Biochemist: A phenylalanine on the first strand marks this site on the bacterial carbon storage regulator.

The target sequence: MGFLTVTRREGETIRLTIDPGVDTEKLLALLLRDGITIHMHRGQRDGHIRVGIEAPKQIQISRAELVED

The starting antibody Fv: VH: EVQLVQSGAEVKKPGSSVKVSCKASGGTLSGSIISWVRQAPGQGLEWMGGIMVHFGVTNYAQKFQGRVTITADESTSTAYMELSSLRSEDTAVYYCARQNDKIDEPQTISWGQGTLVTVSS VL: NFMLTQPHSVSESPGKTVTISCTRSSGSIGSDYVYWYQQRPGSAPTTVIYRNTNRQSGVPDRFSGSIDSSSNSASLTISGLKTEDEADYYCQSHEGTRLNVVFGGGTKLTVL

The two are predicted to dock like this:
Amino acid sequence: MGFLTVTRREGETIRLTIDPGVDTEKLLALLLRDGITIHMHRGQRDGHIRVGIEAPKQIQISRAELVED
Amino acid sequence: EVQLVQSGAEVKKPGSSVKVSCKASGGTLSGSIISWVRQAPGQGLEWMGGIMVHFGVTNYAQKFQGRVTITADESTSTAYMELSSLRSEDTAVYYCARQNDKIDEPQTISWGQGTLVTVSS
Amino acid sequence: NFMLTQPHSVSESPGKTVTISCTRSSGSIGSDYVYWYQQRPGSAPTTVIYRNTNRQSGVPDRFSGSIDSSSNSASLTISGLKTEDEADYYCQSHEGTRLNVVFGGGTKLTVL
Repeated sequence: MGFLTVTRREGETIRLTIDPGVDTEKLLALLLRDGITIHMHRGQRDGHIRVGIEAPKQIQISRAELVED
Repeated sequence: EVQLVQSGAEVKKPGSSVKVSCKASGGTLSGSIISWVRQAPGQGLEWMGGIMVHFGVTNYAQKFQGRVTITADESTSTAYMELSSLRSEDTAVYYCARQNDKIDEPQTISWGQGTLVTVSS
Repeated sequence: NFMLTQPHSVSESPGKTVTISCTRSSGSIGSDYVYWYQQRPGSAPTTVIYRNTNRQSGVPDRFSGSIDSSSNSASLTISGLKTEDEADYYCQSHEGTRLNVVFGGGTKLTVL
């Protein structure tokens, strides 16, 4: 289980994706055990939100603008 | 690099409390998980608890639940560990460790220099 | 909860390679991150490996971390062994972000 922090502004997105080749049964068991927890707090600078994400290590957390389809 | 500087050694009597500080320099405590780890003489490392600093979320090892309180003050970049009802077996070096939790940075871990707490009559 | 078991001591000659094991007693070693710390006598620990395989800044590339699911263990490998590598080494893992952190018992590395 990992915990990572990212700062966002209103209207910005966080993308959660699954590592290629993950054992899906093991990942599901981790999700059933722990879930995903998202913490949100107002940032120090105006208009910023600090987001903390607790998720299984197999779930990648990224800023959505850096991910292309 | 974030450096962690801890408060000085303490000598305490059984039944009292100790509060050890851990100050970050060269960076901030924002985006940090702070852990407190102790080491009794000649023994290994023992986790006591930790805090997700910005969010104020704490976890404590079951052994210390009810005796330990971990806090942080982002404005002074300082974390604290308070251990109450001290016994002689609490004699140890107490370390703080900081893990960077920001997604855009390496999630590296820095250690404080340690604080010797001696509990004796 | 689980335990992490390390050998009490290992030794090897300068220039050789040593591997320190860290075996998880229950649950999968691959479920949670593993960390490795070096502690020289009289000093605070320093971080060698974070999140399974990543070397901390300033750590020589002769140090490497690995995970072996078949033996349910993590390993720290030190190649080109130097006398300055003589220290205690601890592995550490966890069970979720809000559960107990677990340290291995430590391994004394002697460089002869």

Structural biologist: Every structure and outcome here is a computed prediction, unconfirmed by experiment. Numbering is sequential along each chain. Antibody residues carry VH or VL; all others are the target's.

Biochemist: What does VH p.Phe55Tyr/p.Val57Ala do in CDR-H2?

Structural biologist: It is predicted to be deleterious. VH Phe55 lies against Phe3, His39, His41 and their neighbours, while VH Val57 only grazes His39. The candidate cannot be placed reliably, so contacts offer no explanation.

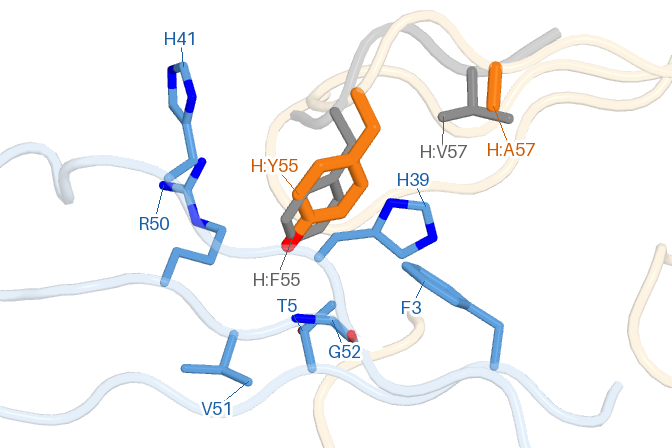
VH p.Phe55Tyr/p.Val57Ala, with old side chains gray, new ones orange, and target residues including Phe3, His39 and His41 blue. The close-ups each come from a single predicted structure, whose polar contacts are dashed; a bond that most other predictions lack is treated as absent in the text.

Biochemist: And VH p.His54Asp, in the same loop?

Structural biologist: This is predicted to be strongly beneficial and becomes the baseline. The histidine touches His41 and hydrogen-bonds to Arg50. Aspartate gives up His41 but forms a salt bridge with Arg50, so complementary charge probably explains the gain.

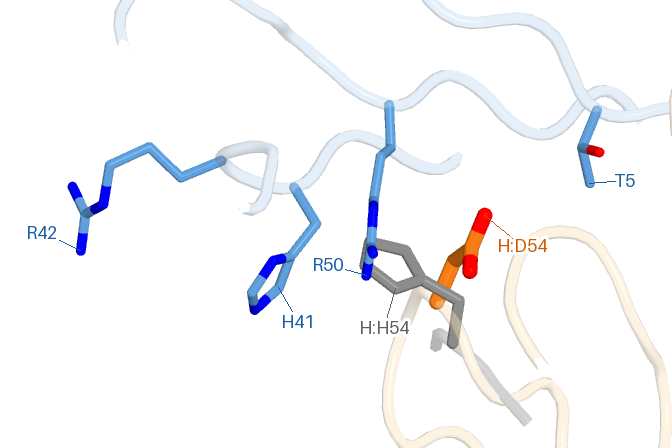
VH p.His54Asp with target His41 and Arg50.

Biochemist: What about VH p.Gln107Phe in CDR-H3 with VL p.Ser31Gln/p.Asp32Ile in CDR-L1?

Structural biologist: The prediction is strongly deleterious. VL Asp32 pairs with Arg33 and hydrogen-bonds to the Met1 backbone, and an isoleucine side chain can do neither. VL Gln31 trades a backbone bond to Met1 for contact with Leu30, and VH Phe107 loses Leu4.

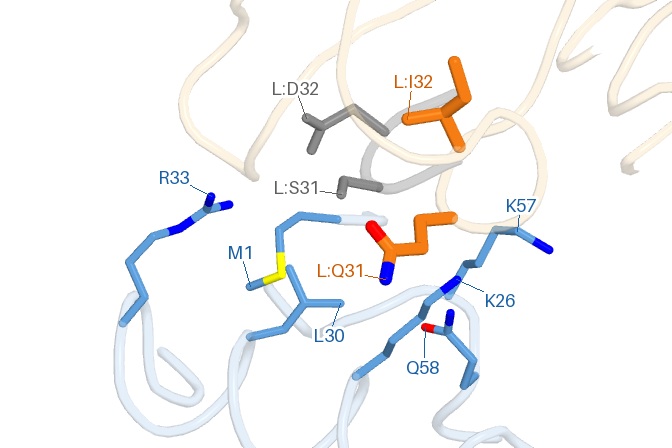
VL p.Ser31Gln/p.Asp32Ile with target Met1, Leu30 and Arg33.

Biochemist: Suppose VH p.Gln107Phe accompanies VL p.Asp32Phe?

Structural biologist: That is predicted to be deleterious. VH Phe107 again leaves Leu4. The VL ring rests on Met1 and Leu30, and VL Glu95 picks up Arg33, but these apparently cannot offset the losses.

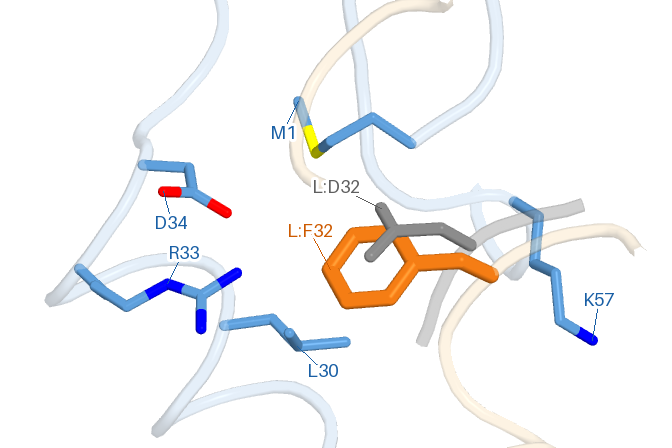
VL p.Asp32Phe with target Met1, Leu30 and Arg33.

Biochemist: How does VH p.Phe55Val fare with VL p.Tyr33His in CDR-L1?

Structural biologist: It is predicted to be strongly deleterious. Valine is probably too small for the surface VH Phe55 covers, though VL Tyr33, which touches Gly2 and Lys57, changes too. The new arrangement is too uncertain to interpret.

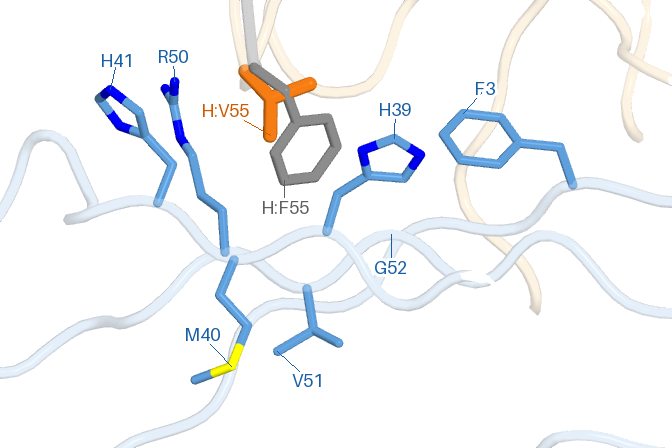
VH p.Phe55Val laid onto the baseline pose, with target Phe3, His39 and His41.

Biochemist: And VL p.Asp32Glu/p.Arg98Val, spanning CDR-L1 and CDR-L3?

Structural biologist: Predicted to be beneficial, this pair joins the baseline. Glutamate keeps the bonds to Arg33 and Met1 and adds packing against Met1. Valine settles against Phe3, which arginine only brushes. Either substitution could be responsible.

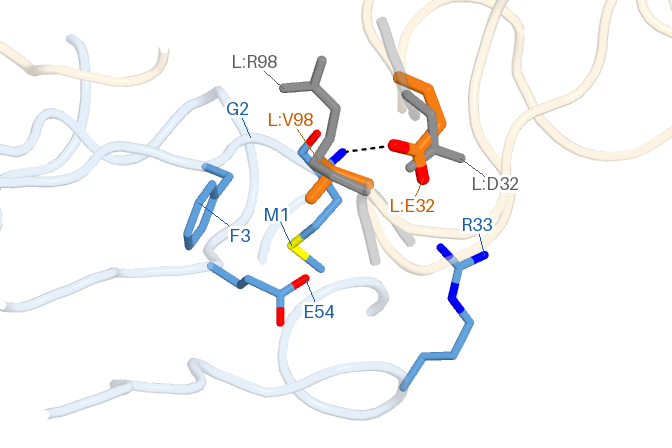
VL p.Asp32Glu/p.Arg98Val with target Met1, Phe3 and Arg33.

Biochemist: What follows from VH p.Phe55Ala with VL p.Glu32Trp/p.Val98Trp?

Structural biologist: A strongly deleterious effect is predicted, and no dependable placement emerges. Removing the ring beside Phe3, removing the acid facing Arg33, and adding bulky tryptophans could each contribute.

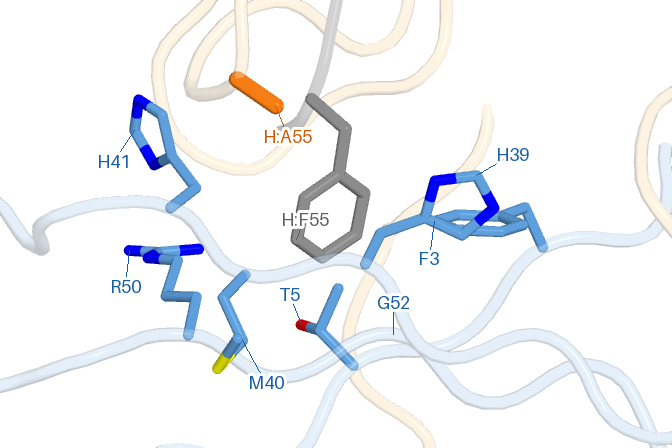
VH p.Phe55Ala with target Phe3, His39 and His41.

Biochemist: Take VH p.Asp101Leu/p.Lys102Gln in CDR-H3 with VL p.Gly96Lys in CDR-L3.

Structural biologist: Together they are predicted to be strongly deleterious. VH Leu101 retains backbone pairing with Thr5 but loses aspartate's additional hydrogen bond there. The other positions stay peripheral. VH Ile33 slips off Phe3, and VH Met52 off His39 and Glu54, suggesting a wider disturbance.

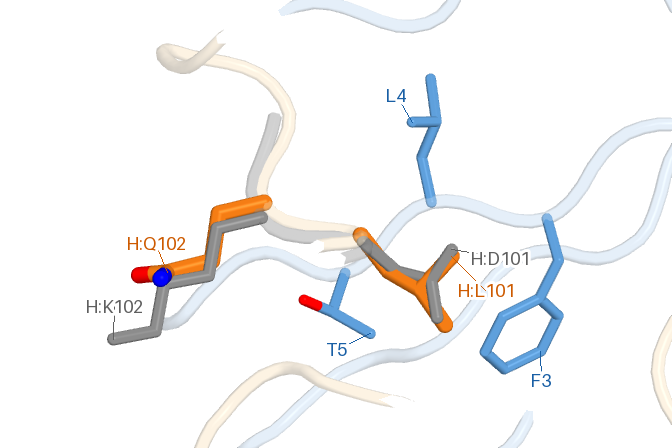
VH p.Asp101Leu/p.Lys102Gln with target Phe3, Leu4 and Thr5.

Biochemist: What of VH p.Asp54Ser with VL p.Gly30Leu/p.Arg51Gly, in CDR-L1 and CDR-L2?

Structural biologist: This candidate is also predicted to be strongly deleterious. Serine still touches Arg50 but has no charge to pair with it, and VL Gly51 loses arginine's hydrogen bond to the Phe3 backbone. Both losses plausibly matter. VL Leu30 preserves the backbone bond to Lys57.

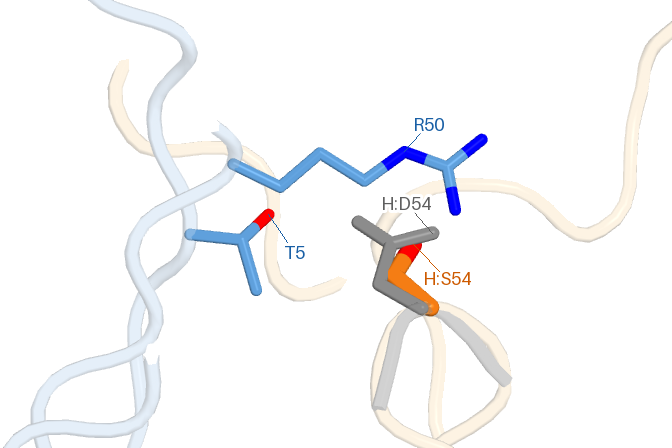
VH p.Asp54Ser with target Thr5 and Arg50.

Biochemist: And VH p.Ser30Gly/p.Gly31Glu in CDR-H1, plus VL p.Ser31Gly?

Structural biologist: The combination is predicted to be deleterious. Both VH positions remain marginal, while VL Gly31 loses backbone pairing with Met1, perhaps because glycine loosens the loop.

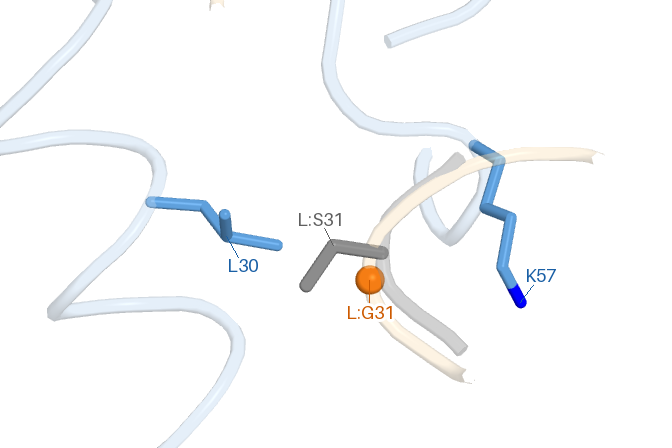
VL p.Ser31Gly with target Leu30 and Lys57.

Biochemist: How about VH p.Asp101Asn with VL p.Glu32Asp/p.Asn52Asp?

Structural biologist: It is predicted to be beneficial, and all three carry forward. In CDR-L2, VL Asp52 turns a glancing contact with Lys57 into a salt bridge, a plausible but unisolated source of the gain. VH Asn101 keeps Phe3 and the backbone pairing with Thr5, though not the additional bond. The restored VL Asp32 still holds Arg33.

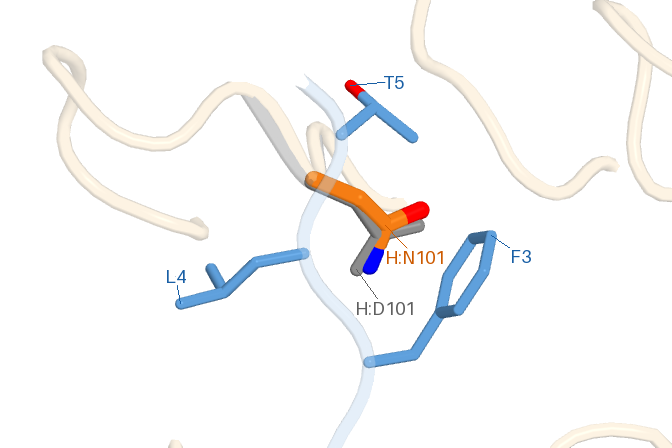
VH p.Asp101Asn with target Phe3, Leu4 and Thr5.

Biochemist: What happens with VH p.Asp54Ser and VL p.Tyr33Arg?

Structural biologist: They are predicted to be deleterious. Serine forfeits the salt bridge to Arg50. The new arginine loses tyrosine's contact with Gly2 and brings positive charge near Lys57, where repulsion is likely.

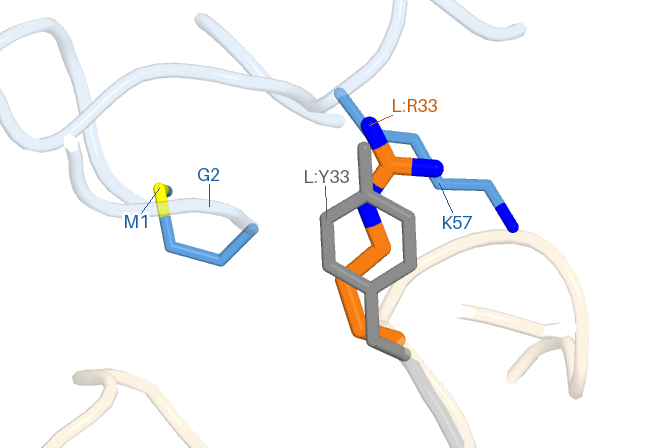
VL p.Tyr33Arg with target Gly2 and Lys57.

Biochemist: Consider VH p.Met52Ile/p.Asp54His/p.Asp104Gly, across CDR-H2 and CDR-H3.

Structural biologist: The predicted effect is strongly deleterious. Isoleucine keeps Phe3 but lacks methionine's reach to His39 and Glu54. Replacing the aspartates also removes their salt bridges, from VH Asp54 to Arg50 and from VH Asp104 to Arg63.

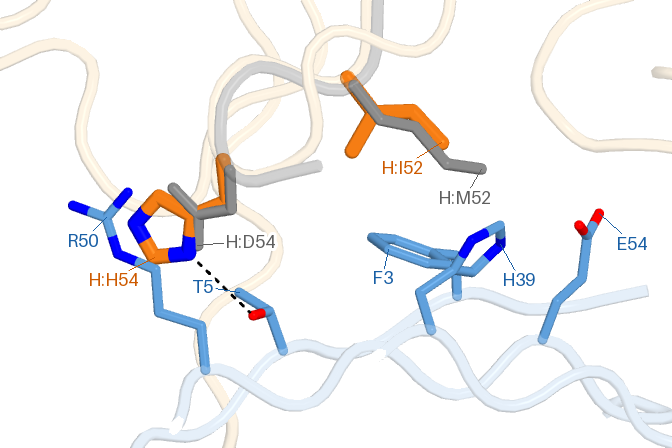
VH p.Met52Ile/p.Asp54His with target Phe3, His39, Arg50 and Glu54.

Biochemist: And VH p.Met52His with VL p.Ser31Trp?

Structural biologist: Those too are predicted to be strongly deleterious. Histidine gains a hydrogen bond to Thr5 but abandons His39 and Glu54. Tryptophan adds packing on Leu30 and Arg33, yet other VL contacts with Met1, Gly2 and Phe3 disappear, so its bulk may displace neighbouring loops.

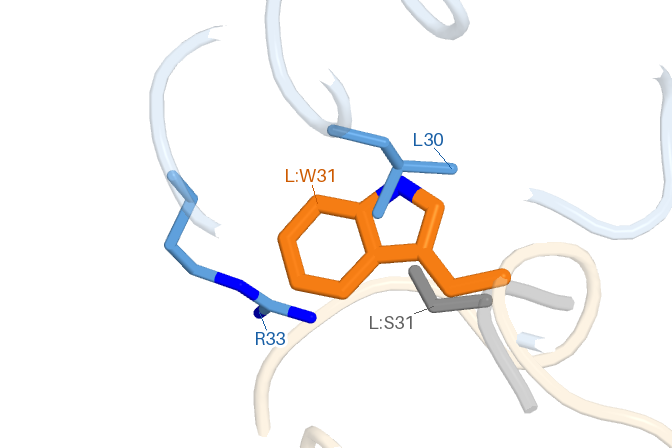
VL p.Ser31Trp with target Leu30 and Arg33.

Biochemist: What does VH p.Met52Ile/p.Asp54Phe/p.Ile103Val give?

Structural biologist: It is predicted to be deleterious. VH Phe54 lies against Thr5 and Arg50 without charge pairing, and VH Ile52 again misses His39 and Glu54. In CDR-H3, VH Val103 keeps its backbone bond to Thr5 while exchanging Ser62 for Leu4, seemingly a milder change.

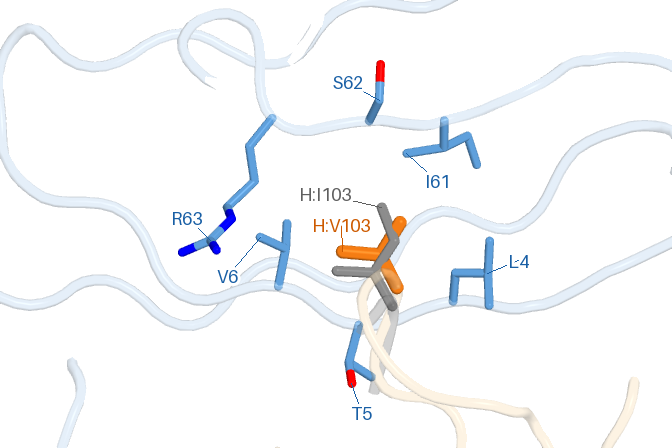
VH p.Ile103Val with target Leu4, Val6, Ile61 and Ser62.

Biochemist: How does VL p.Gly30Glu/p.Ser31Ala compare?

Structural biologist: It is predicted to be neutral, so the baseline stands. The backbone bonds to Lys57 and Met1 survive, and a new salt bridge from VL Glu30 to Lys26 brings no evident advantage.

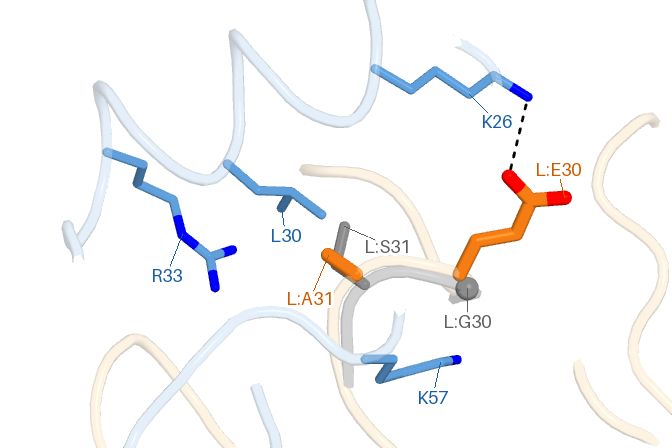
VL p.Gly30Glu/p.Ser31Ala with target Lys26, Leu30 and Lys57.

Biochemist: And VH p.Asp104Gly with VL p.Thr97Ser in CDR-L3?

Structural biologist: The prediction is neutral, and neither is kept. Serine preserves threonine's hydrogen bond to Glu54. Glycine loses the Arg63 salt bridge, suggesting that it is dispensable and that the CDR-H2 changes drive the earlier setback involving this substitution.

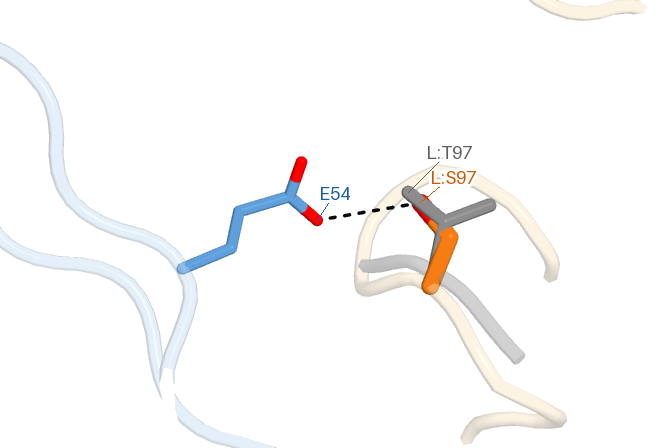
VL p.Thr97Ser with target Glu54.

Biochemist: Which design ranks best overall?

Structural biologist: The one carrying VH p.His54Asp/p.Asp101Asn and VL p.Asn52Asp/p.Arg98Val. It is predicted to be far better than the start, with a confidently modelled interface.

Its sequence: VH: EVQLVQSGAEVKKPGSSVKVSCKASGGTLSGSIISWVRQAPGQGLEWMGGIMVDFGVTNYAQKFQGRVTITADESTSTAYMELSSLRSEDTAVYYCARQNNKIDEPQTISWGQGTLVTVSS VL: NFMLTQPHSVSESPGKTVTISCTRSSGSIGSDYVYWYQQRPGSAPTTVIYRDTNRQSGVPDRFSGSIDSSSNSASLTISGLKTEDEADYYCQSHEGTVLNVVFGGGTKLTVL

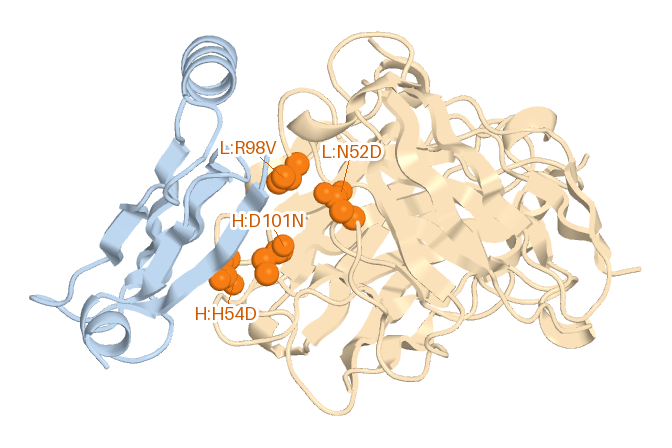
The whole complex, target pale blue and binder pale orange, with side chains that differ from the start as orange spheres.

Biochemist: So what does this target want from a binder?

Structural biologist: The predictions favor acids facing particular basic residues, most clearly VH Asp54 at Arg50. Combined substitutions also support VL Asp52 at Lys57 and either acid at VL position 32 facing Arg33. Salt bridges to Lys26 and Arg63 appear optional.

Around Phe3, they favor nonpolar packing from the ring of VH Phe55, the long, flexible VH Met52 and the compact VL Val98. Backbone bonds tie VH Asn101 and VH Ile103 to Thr5, while serine or alanine at VL position 31 pairs with Met1.

They disfavor replacing VH Phe55 or VH Met52, removing the acids at VH position 54 or VL position 32, placing positive charge beside Lys57, and putting glycine or bulk at VL position 31. Most of these cautions rest on candidates with several substitutions, so each position's share remains an inference.